# Substitutions in a minibinder against a HicA family toxin

The target was a type II toxin-antitoxin system HicA family toxin from Phreatobacter sp.

Target sequence: MGRAAKLMAAARSGSSLSFRDFEALLAACGFRLRATSGSHRLWKHEGSGVKLSVQSDGKDAKRYQIRQFLAIVDTHDLTLDER

Starting minibinder: SEDEEEILAELRRAEGGSSEEFAALLAELVRDPEKARAAKRLLRRHPELMERLLRRHFGPEYFEDLVDFFKVAVDGEDEWFDAFIVSLHAPARQ

Structure prediction before any mutation:
Amino acid sequence: MGRAAKLMAAARSGSSLSFRDFEALLAACGFRLRATSGSHRLWKHEGSGVKLSVQSDGKDAKRYQIRQFLAIVDTHDLTLDER
Amino acid sequence: SEDEEEILAELRRAEGGSSEEFAALLAELVRDPEKARAAKRLLRRHPELMERLLRRHFGPEYFEDLVDFFKVAVDGEDEWFDAFIVSLHAPARQ
């Protein structure tokens, strides 16, 4: 199982993710960082045009933002871009 | 404008209504850029309306972060407002 797949599984299990790992997971799903404003980092999925803003909680990703990401993945049938 | 008055009525209904009514409005804003721009203009003038909607429809663990994001989004480029609407529309379940 590749790193991105392990991160996805951790996210779905409800495990905490570091903010760095969460952003790596976003990138692996085809999101690209579009802009920043203050502590907010705007990511955009090029294929669907869906946008998501994320913000760290110290070193960790915010749990509700992980849940928002998972909902987007399921709604838009996004897949991991692993090679 | 007439679009803004219609959106205001929808937002006030969502303020007193169910989470599904609020979600339906959000889905419409995701799909209709012209309506999203009208909503942004309206909420820039009446930020207290969005703050009340956020308090009603989201738990306390979300509220402060969403208000902070709303302030960035309503004063920023349209893409930030679009992202804000998506963040409300795509909760843990949708």

Every structure and every effect on binding described here was predicted by computation, not measured.

## 1. W80→Y

Against the starting design, which served as the first template, W80→Y was predicted to give a poorer binder. The substitution exchanged an indole in binder helix 6 for a smaller phenol ring. Neither design could be placed reliably on the target, so no contacts explained the decline. W80 was kept.

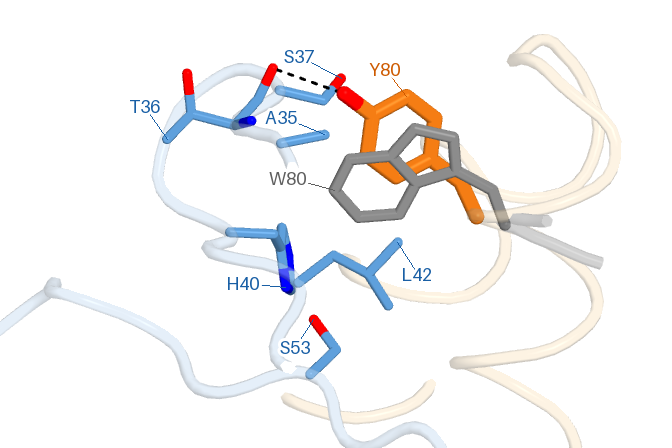
Binder W80→Y, with the old side chain in gray, the new one in orange, and target A35, T36, S37, H40, L42 and S53 in blue. Here and below, any dashes link polar atoms that lie close in one sampled model; some don't hold up in repeat predictions, and the text doesn't count them.

## 2. Y62→S + V86→R

Of the template and the Y62→S + V86→R mutant, the better predicted binder was the template. The mutant lost an aromatic ring from a binder loop and gained a long, charged side chain in helix 6. With both binding modes uncertain, the cost could not be traced to a contact or to either substitution.

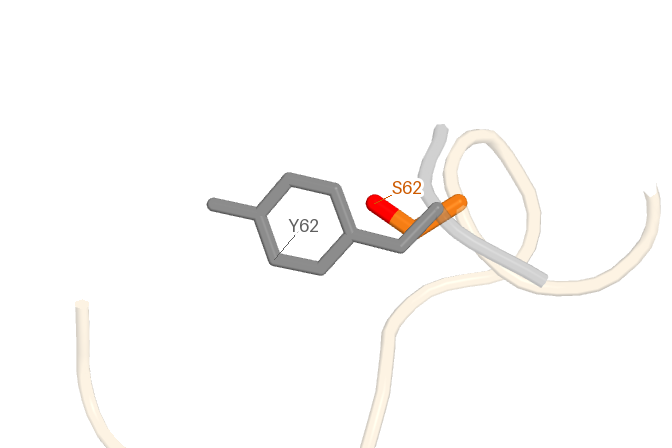
Binder Y62→S, with the old binder laid onto the new pose and no target residue near enough to draw.

## 3. D65→W + E79→W

With D65→W + E79→W, the target was expected to be held more weakly than by the template. Acidic residues in binder helices 5 and 6 became bulky aromatics. Lost charge or added bulk might have mattered, but there was no dependable model of either complex to consult. The pair was dropped.

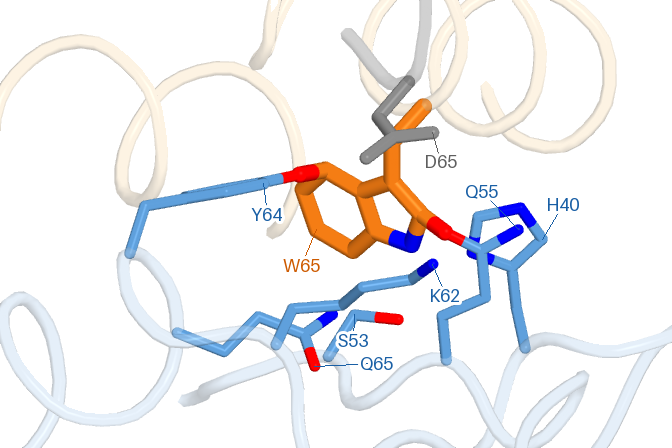
Binder D65→W with target H40, S53, Q55, K62, Y64 and Q65.

## 4. D65→Q + W80→Y

Judged against the template, D65→Q + W80→Y conferred diminished predicted binding. The binder's acid at 65 became a neutral amide, and its placement remained unresolved. Since W80→Y had been unfavorable alone, this mutant revealed little about the glutamine, and the template stayed as it was.

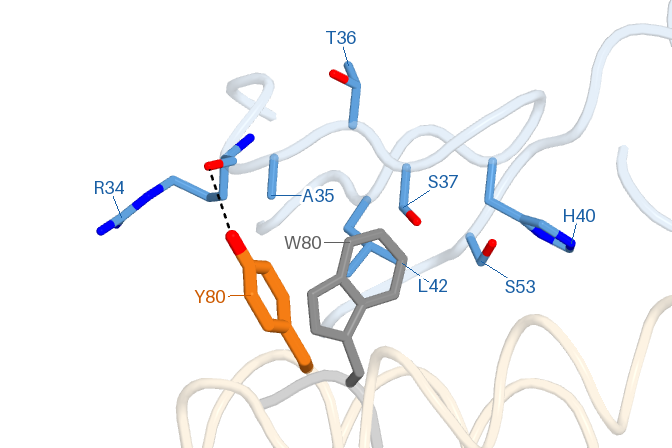
Binder W80→Y with target R34, A35, T36, S37, H40, L42 and S53.

## 5. W80→F + A83→G

W80→F + A83→G was modelled as an affinity-reducing change. Both substitutions shrank side chains about a turn apart on binder helix 6, and glycine tends to loosen helices. Either effect might have contributed, though neither design docked convincingly enough to tell. The starting design remained the template.

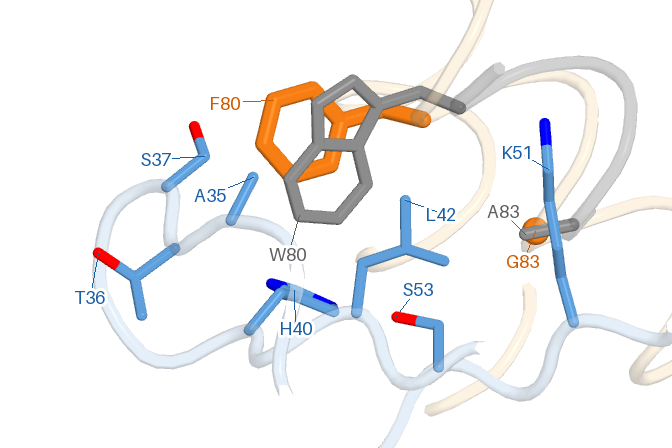
Binder W80→F + A83→G with target A35, T36, S37, H40, L42, K51 and S53.

## 6. F69→V

Against the template, F69→V was predicted to give a better binder. A well-defined complex now emerged, in which V69, on binder helix 5, only grazed target H40, S53 and Y64.

Such light contact suggested that the benefit came from removing the phenyl ring, which may have obstructed the target's approach or altered the binder's own packing. This remained an inference, because the contacts of F69 were unknown. The mutant became the template.

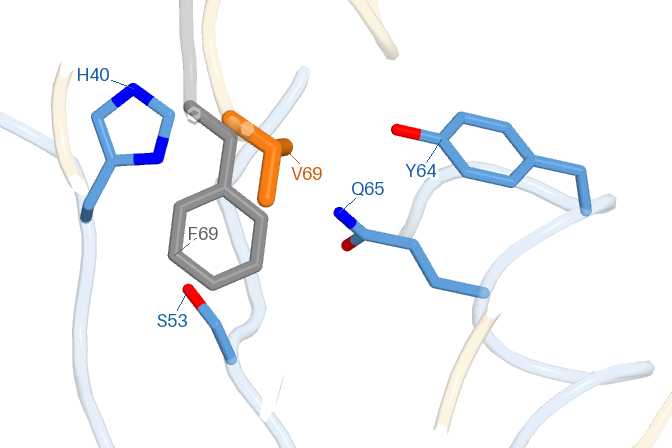
Binder F69→V with target H40, S53, Y64 and Q65.

## 7. P91→M

Of the template and the P91→M mutant, the better predicted binder was the mutant. P91, late in binder helix 6, had merely brushed target Q68 and A71, whereas methionine packed against Q68. Binder Q94 also settled against target A71, although binder Y62 lost its hydrogen bond to target R67.

Proline lacks the backbone NH that a regular helix uses, so methionine plausibly offered better helical geometry as well as longer reach. M91 was carried forward.

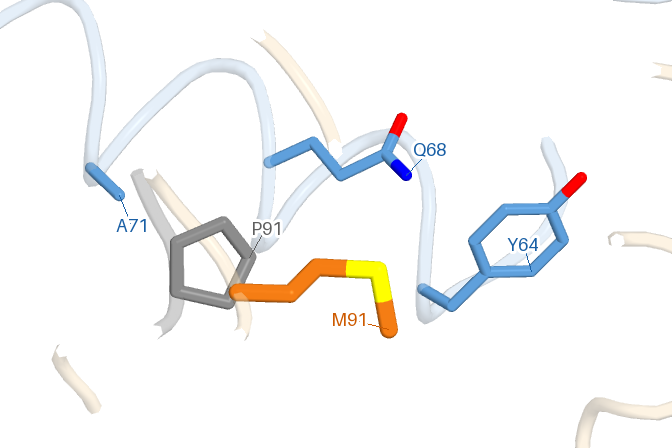
Binder P91→M with target Y64, Q68 and A71.

## 8. Y62→R + V72→L

With Y62→R + V72→L, the target was expected to be held far more weakly. In the template, binder loop residue Y62 lay against target Y64, and V72 of helix 5 against target H40. The mutant had no reliable binding mode.

Arginine might have been repelled by nearby target R67, or leucine might have been too long to fit beside H40. The mutant could not distinguish these explanations, and it was discarded.

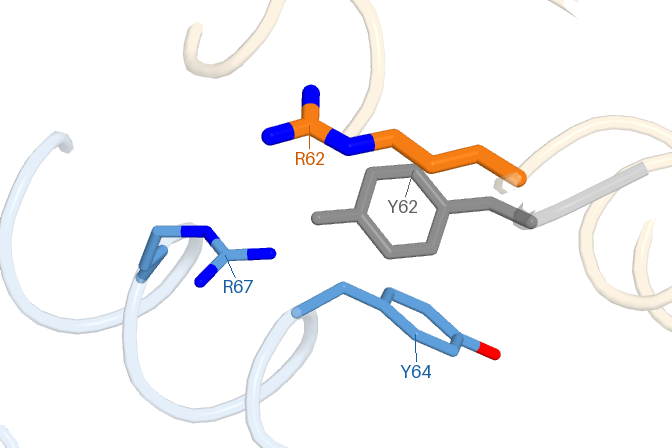
Binder Y62→R with target Y64 and R67.

## 9. D65→L + V69→N

Judged against the template, D65→L + V69→N conferred weaker computed binding. Binder D65 had packed against target K62 and Y64 and formed a salt bridge with K62; leucine kept only the packing on Y64. Binder N69 replaced valine's glancing contacts with a hydrogen bond to Y64.

Elsewhere, binder Y62 and D68 gained hydrogen bonds to target R67 and H40, respectively, and binder D82 gained a salt bridge to target K51. Binder E79 and Q94 stopped packing on target R34 and A71. The new polar contacts apparently did not repay the losses, perhaps because polar groups must shed water to pair. Neither substitution was kept.

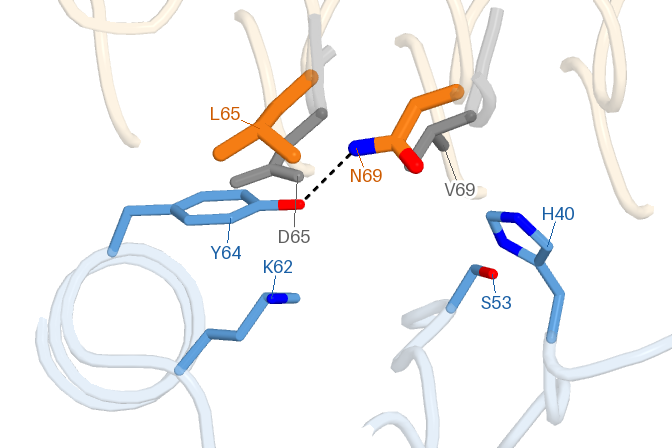
Binder D65→L + V69→N with target H40, S53, K62 and Y64.

## 10. Y62→K + D68→E

Y62→K + D68→E was modelled as a roughly affinity-neutral change. The binder's new lysine rested against target Y64, as tyrosine had. In helix 5, D68 had only skimmed target H40, while the longer glutamate packed against it and hydrogen-bonded to both H40 and target Q55.

The binder thus did not need a ring at 62 to contact Y64, although a gain at 68 could have masked a loss there. The template was retained.

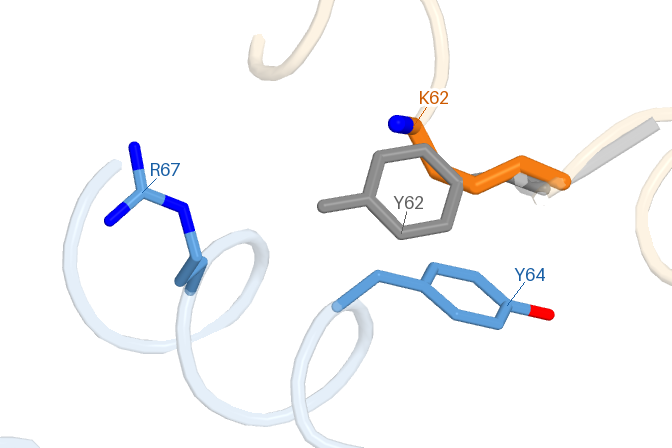
Binder Y62→K with target Y64 and R67.

## 11. E79→K

Against the template, E79→K was predicted to give a poorer binder. E79, in binder helix 6, had packed against target strand residues R34, L42 and K51 and made a salt bridge with R34. Lysine retained only the L42 contact. Binder D65 also stopped packing on target K62, while binder R93 came to rest on target T75.

The likely cause was charge reversal, which put a positive group beside the target's arginine and lysine. E79 stayed.

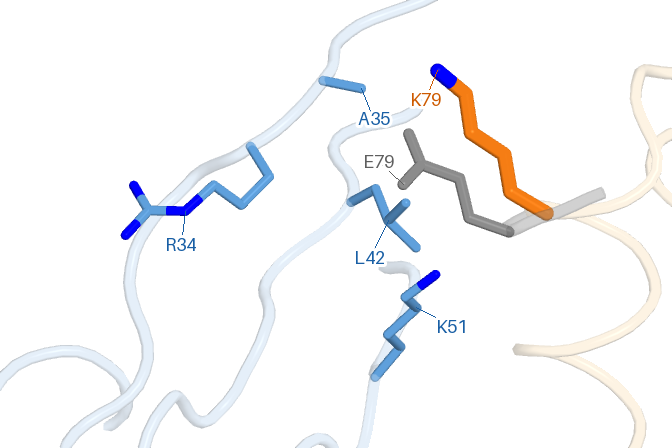
Binder E79→K with target R34, A35, L42 and K51.

## 12. D65→G + W80→Q

Of the template and the D65→G + W80→Q mutant, the better predicted binder by far was the template. Binder W80 had spread across target A35, T36, S37, H40, R41, L42 and S53, while binder D65 paired with target K62 and leaned on Y64. The mutant could no longer be positioned with confidence.

Glutamine probably could not replace the broad indole on the target's strands, and glycine offered neither charge nor side-chain packing. Their shares of the damage were unknown, and both were rejected.

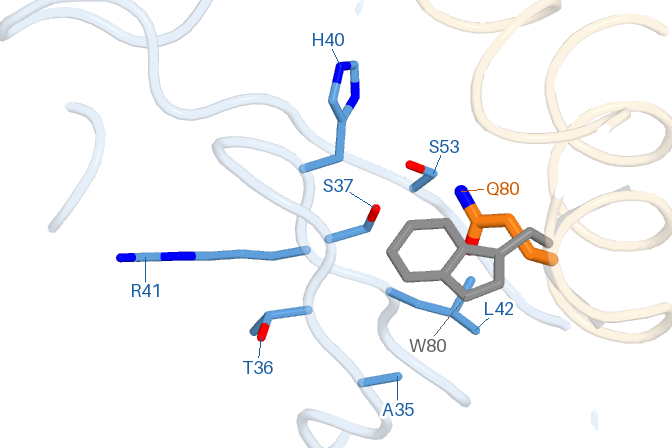
Binder W80→Q, with the mutant laid onto the earlier design's pose, beside target A35, T36, S37, H40, R41, L42 and S53.

## 13. D82→E + I85→V

With D82→E + I85→V, the target was expected to be held far more tightly. Neither of these helix 6 residues had made a persistent target contact in the template. Binder E82 now formed a salt bridge with target K51, V85 still lacked a steady partner, and binder Q94 lost its packing on target A71.

Glutamate's extra methylene may have eased a pairing that aspartate had managed in mutant 9 but not in the template. Valine could also have helped through the binder's internal packing, so the credit belonged to the pair. Both entered the template.

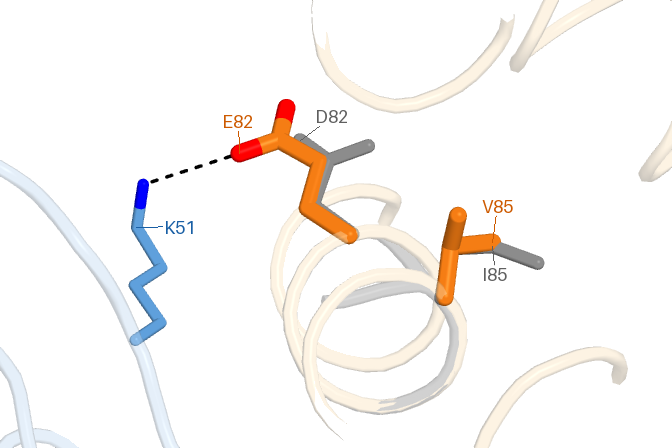
Binder D82→E + I85→V with target K51.

## 14. A90→M + R93→Q

Judged against the template, A90→M + R93→Q conferred improved predicted binding. Near the end of binder helix 6, A90 had scarcely reached target Q68, A71 and I72, whereas methionine packed along the target helix at A71, I72 and T75. Binder R93 had hydrogen-bonded to T75, which glutamine only brushed. Binder S87 gained a hydrogen bond to target Q68.

Fuller nonpolar packing plausibly outweighed the lost bond, though neither substitution was tested alone. Both were carried forward.

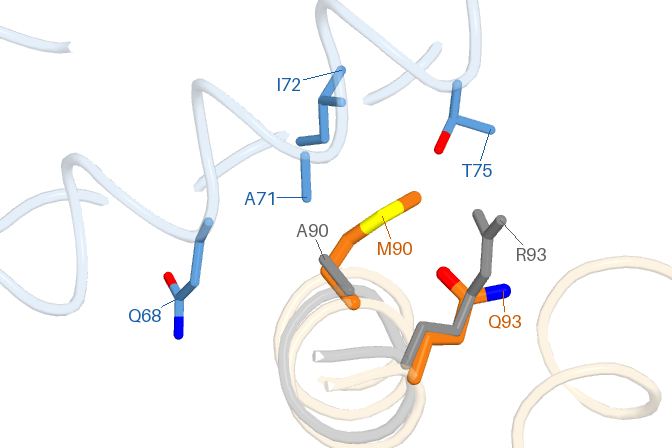
Binder A90→M + R93→Q with target Q68, A71, I72 and T75.

## 15. Y62→F + V72→S

Y62→F + V72→S was modelled as a strongly affinity-reducing change. In this template, binder Y62 packed against target Y64 and again hydrogen-bonded to R67, while binder V72 sat against target H40. Phenylalanine removed the hydroxyl, serine replaced a nonpolar branch with a small polar group, and no trustworthy complex remained.

Both mutants altering binder V72 fared very poorly, whereas Y62 had been replaced without net cost in mutant 10. This pointed toward V72 as the sensitive position, without isolating it. The template was unchanged.

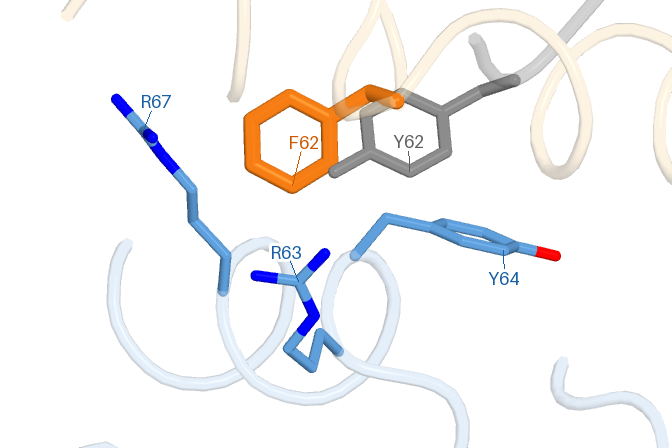
Binder Y62→F with target R63, Y64 and R67.

## 16. A83→W

Against the template, A83→W was predicted to give a far poorer binder. The methyl group of A83, in binder helix 6, had nestled against target strand residues K51 and L52. With tryptophan, the binder's placement became uncertain. The helix probably lay too close to the strand to admit an indole, and A83 was kept.

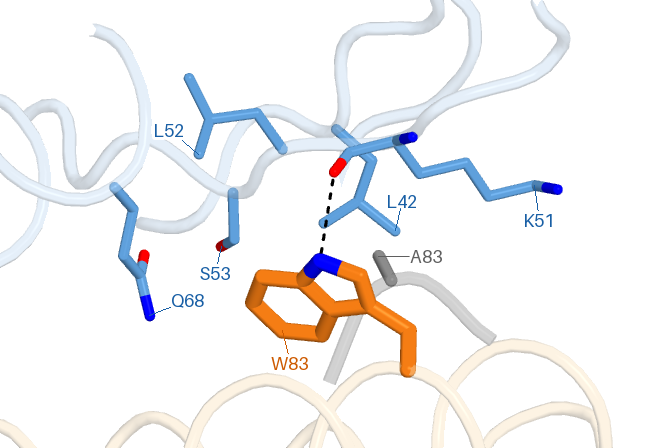
Binder A83→W with target L42, K51, L52, S53 and Q68.

## The resulting design and the target's preferences

The best design was mutant 14, which carried F69→V + D82→E + I85→V + A90→M + P91→M + R93→Q. It was predicted to bind far better than the start, through a confidently modelled interface.

Final sequence: SEDEEEILAELRRAEGGSSEEFAALLAELVRDPEKARAAKRLLRRHPELMERLLRRHFGPEYFEDLVDVFKVAVDGEDEWFEAFVVSLHMMAQQ

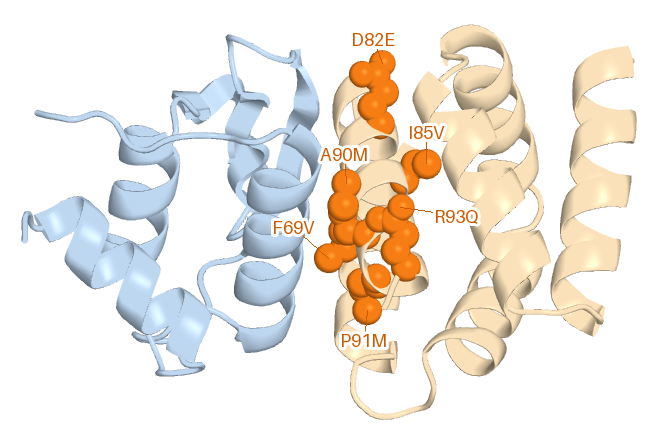
The whole final complex, with the target in pale blue, the binder in pale orange and side chains that differ from the start as orange spheres.

The predictions favored an interface carried mainly by binder helix 6. Against the target's strands, they favored a broad tryptophan at 80, a small alanine at 83, and glutamates at 79 and 82 paired with target R34 and K51. Further along, nonpolar binder V86 met target V50 and I72, binder S87 hydrogen-bonded to target Q68, and methionines at 90 and 91 covered the target helix.

Outside helix 6, the favored binder had an acid at 65 for target K62, compact valines at 69 and 72 near target H40, and a side chain at 62 able to pack against target Y64. The evidence for 62, 65, 72, 82, 86 and 90 came only from paired substitutions, and S87 was never varied.

The predictions argued against bulky aromatics at binder positions 69 and 83, a positive charge at 79, proline at 91 and smaller replacements for W80, and less directly against disturbing D65 or V72. They did not reliably reward extra hydrogen bonds, and appeared instead to favor side chains that fitted the available space and complemented the target's positive charges.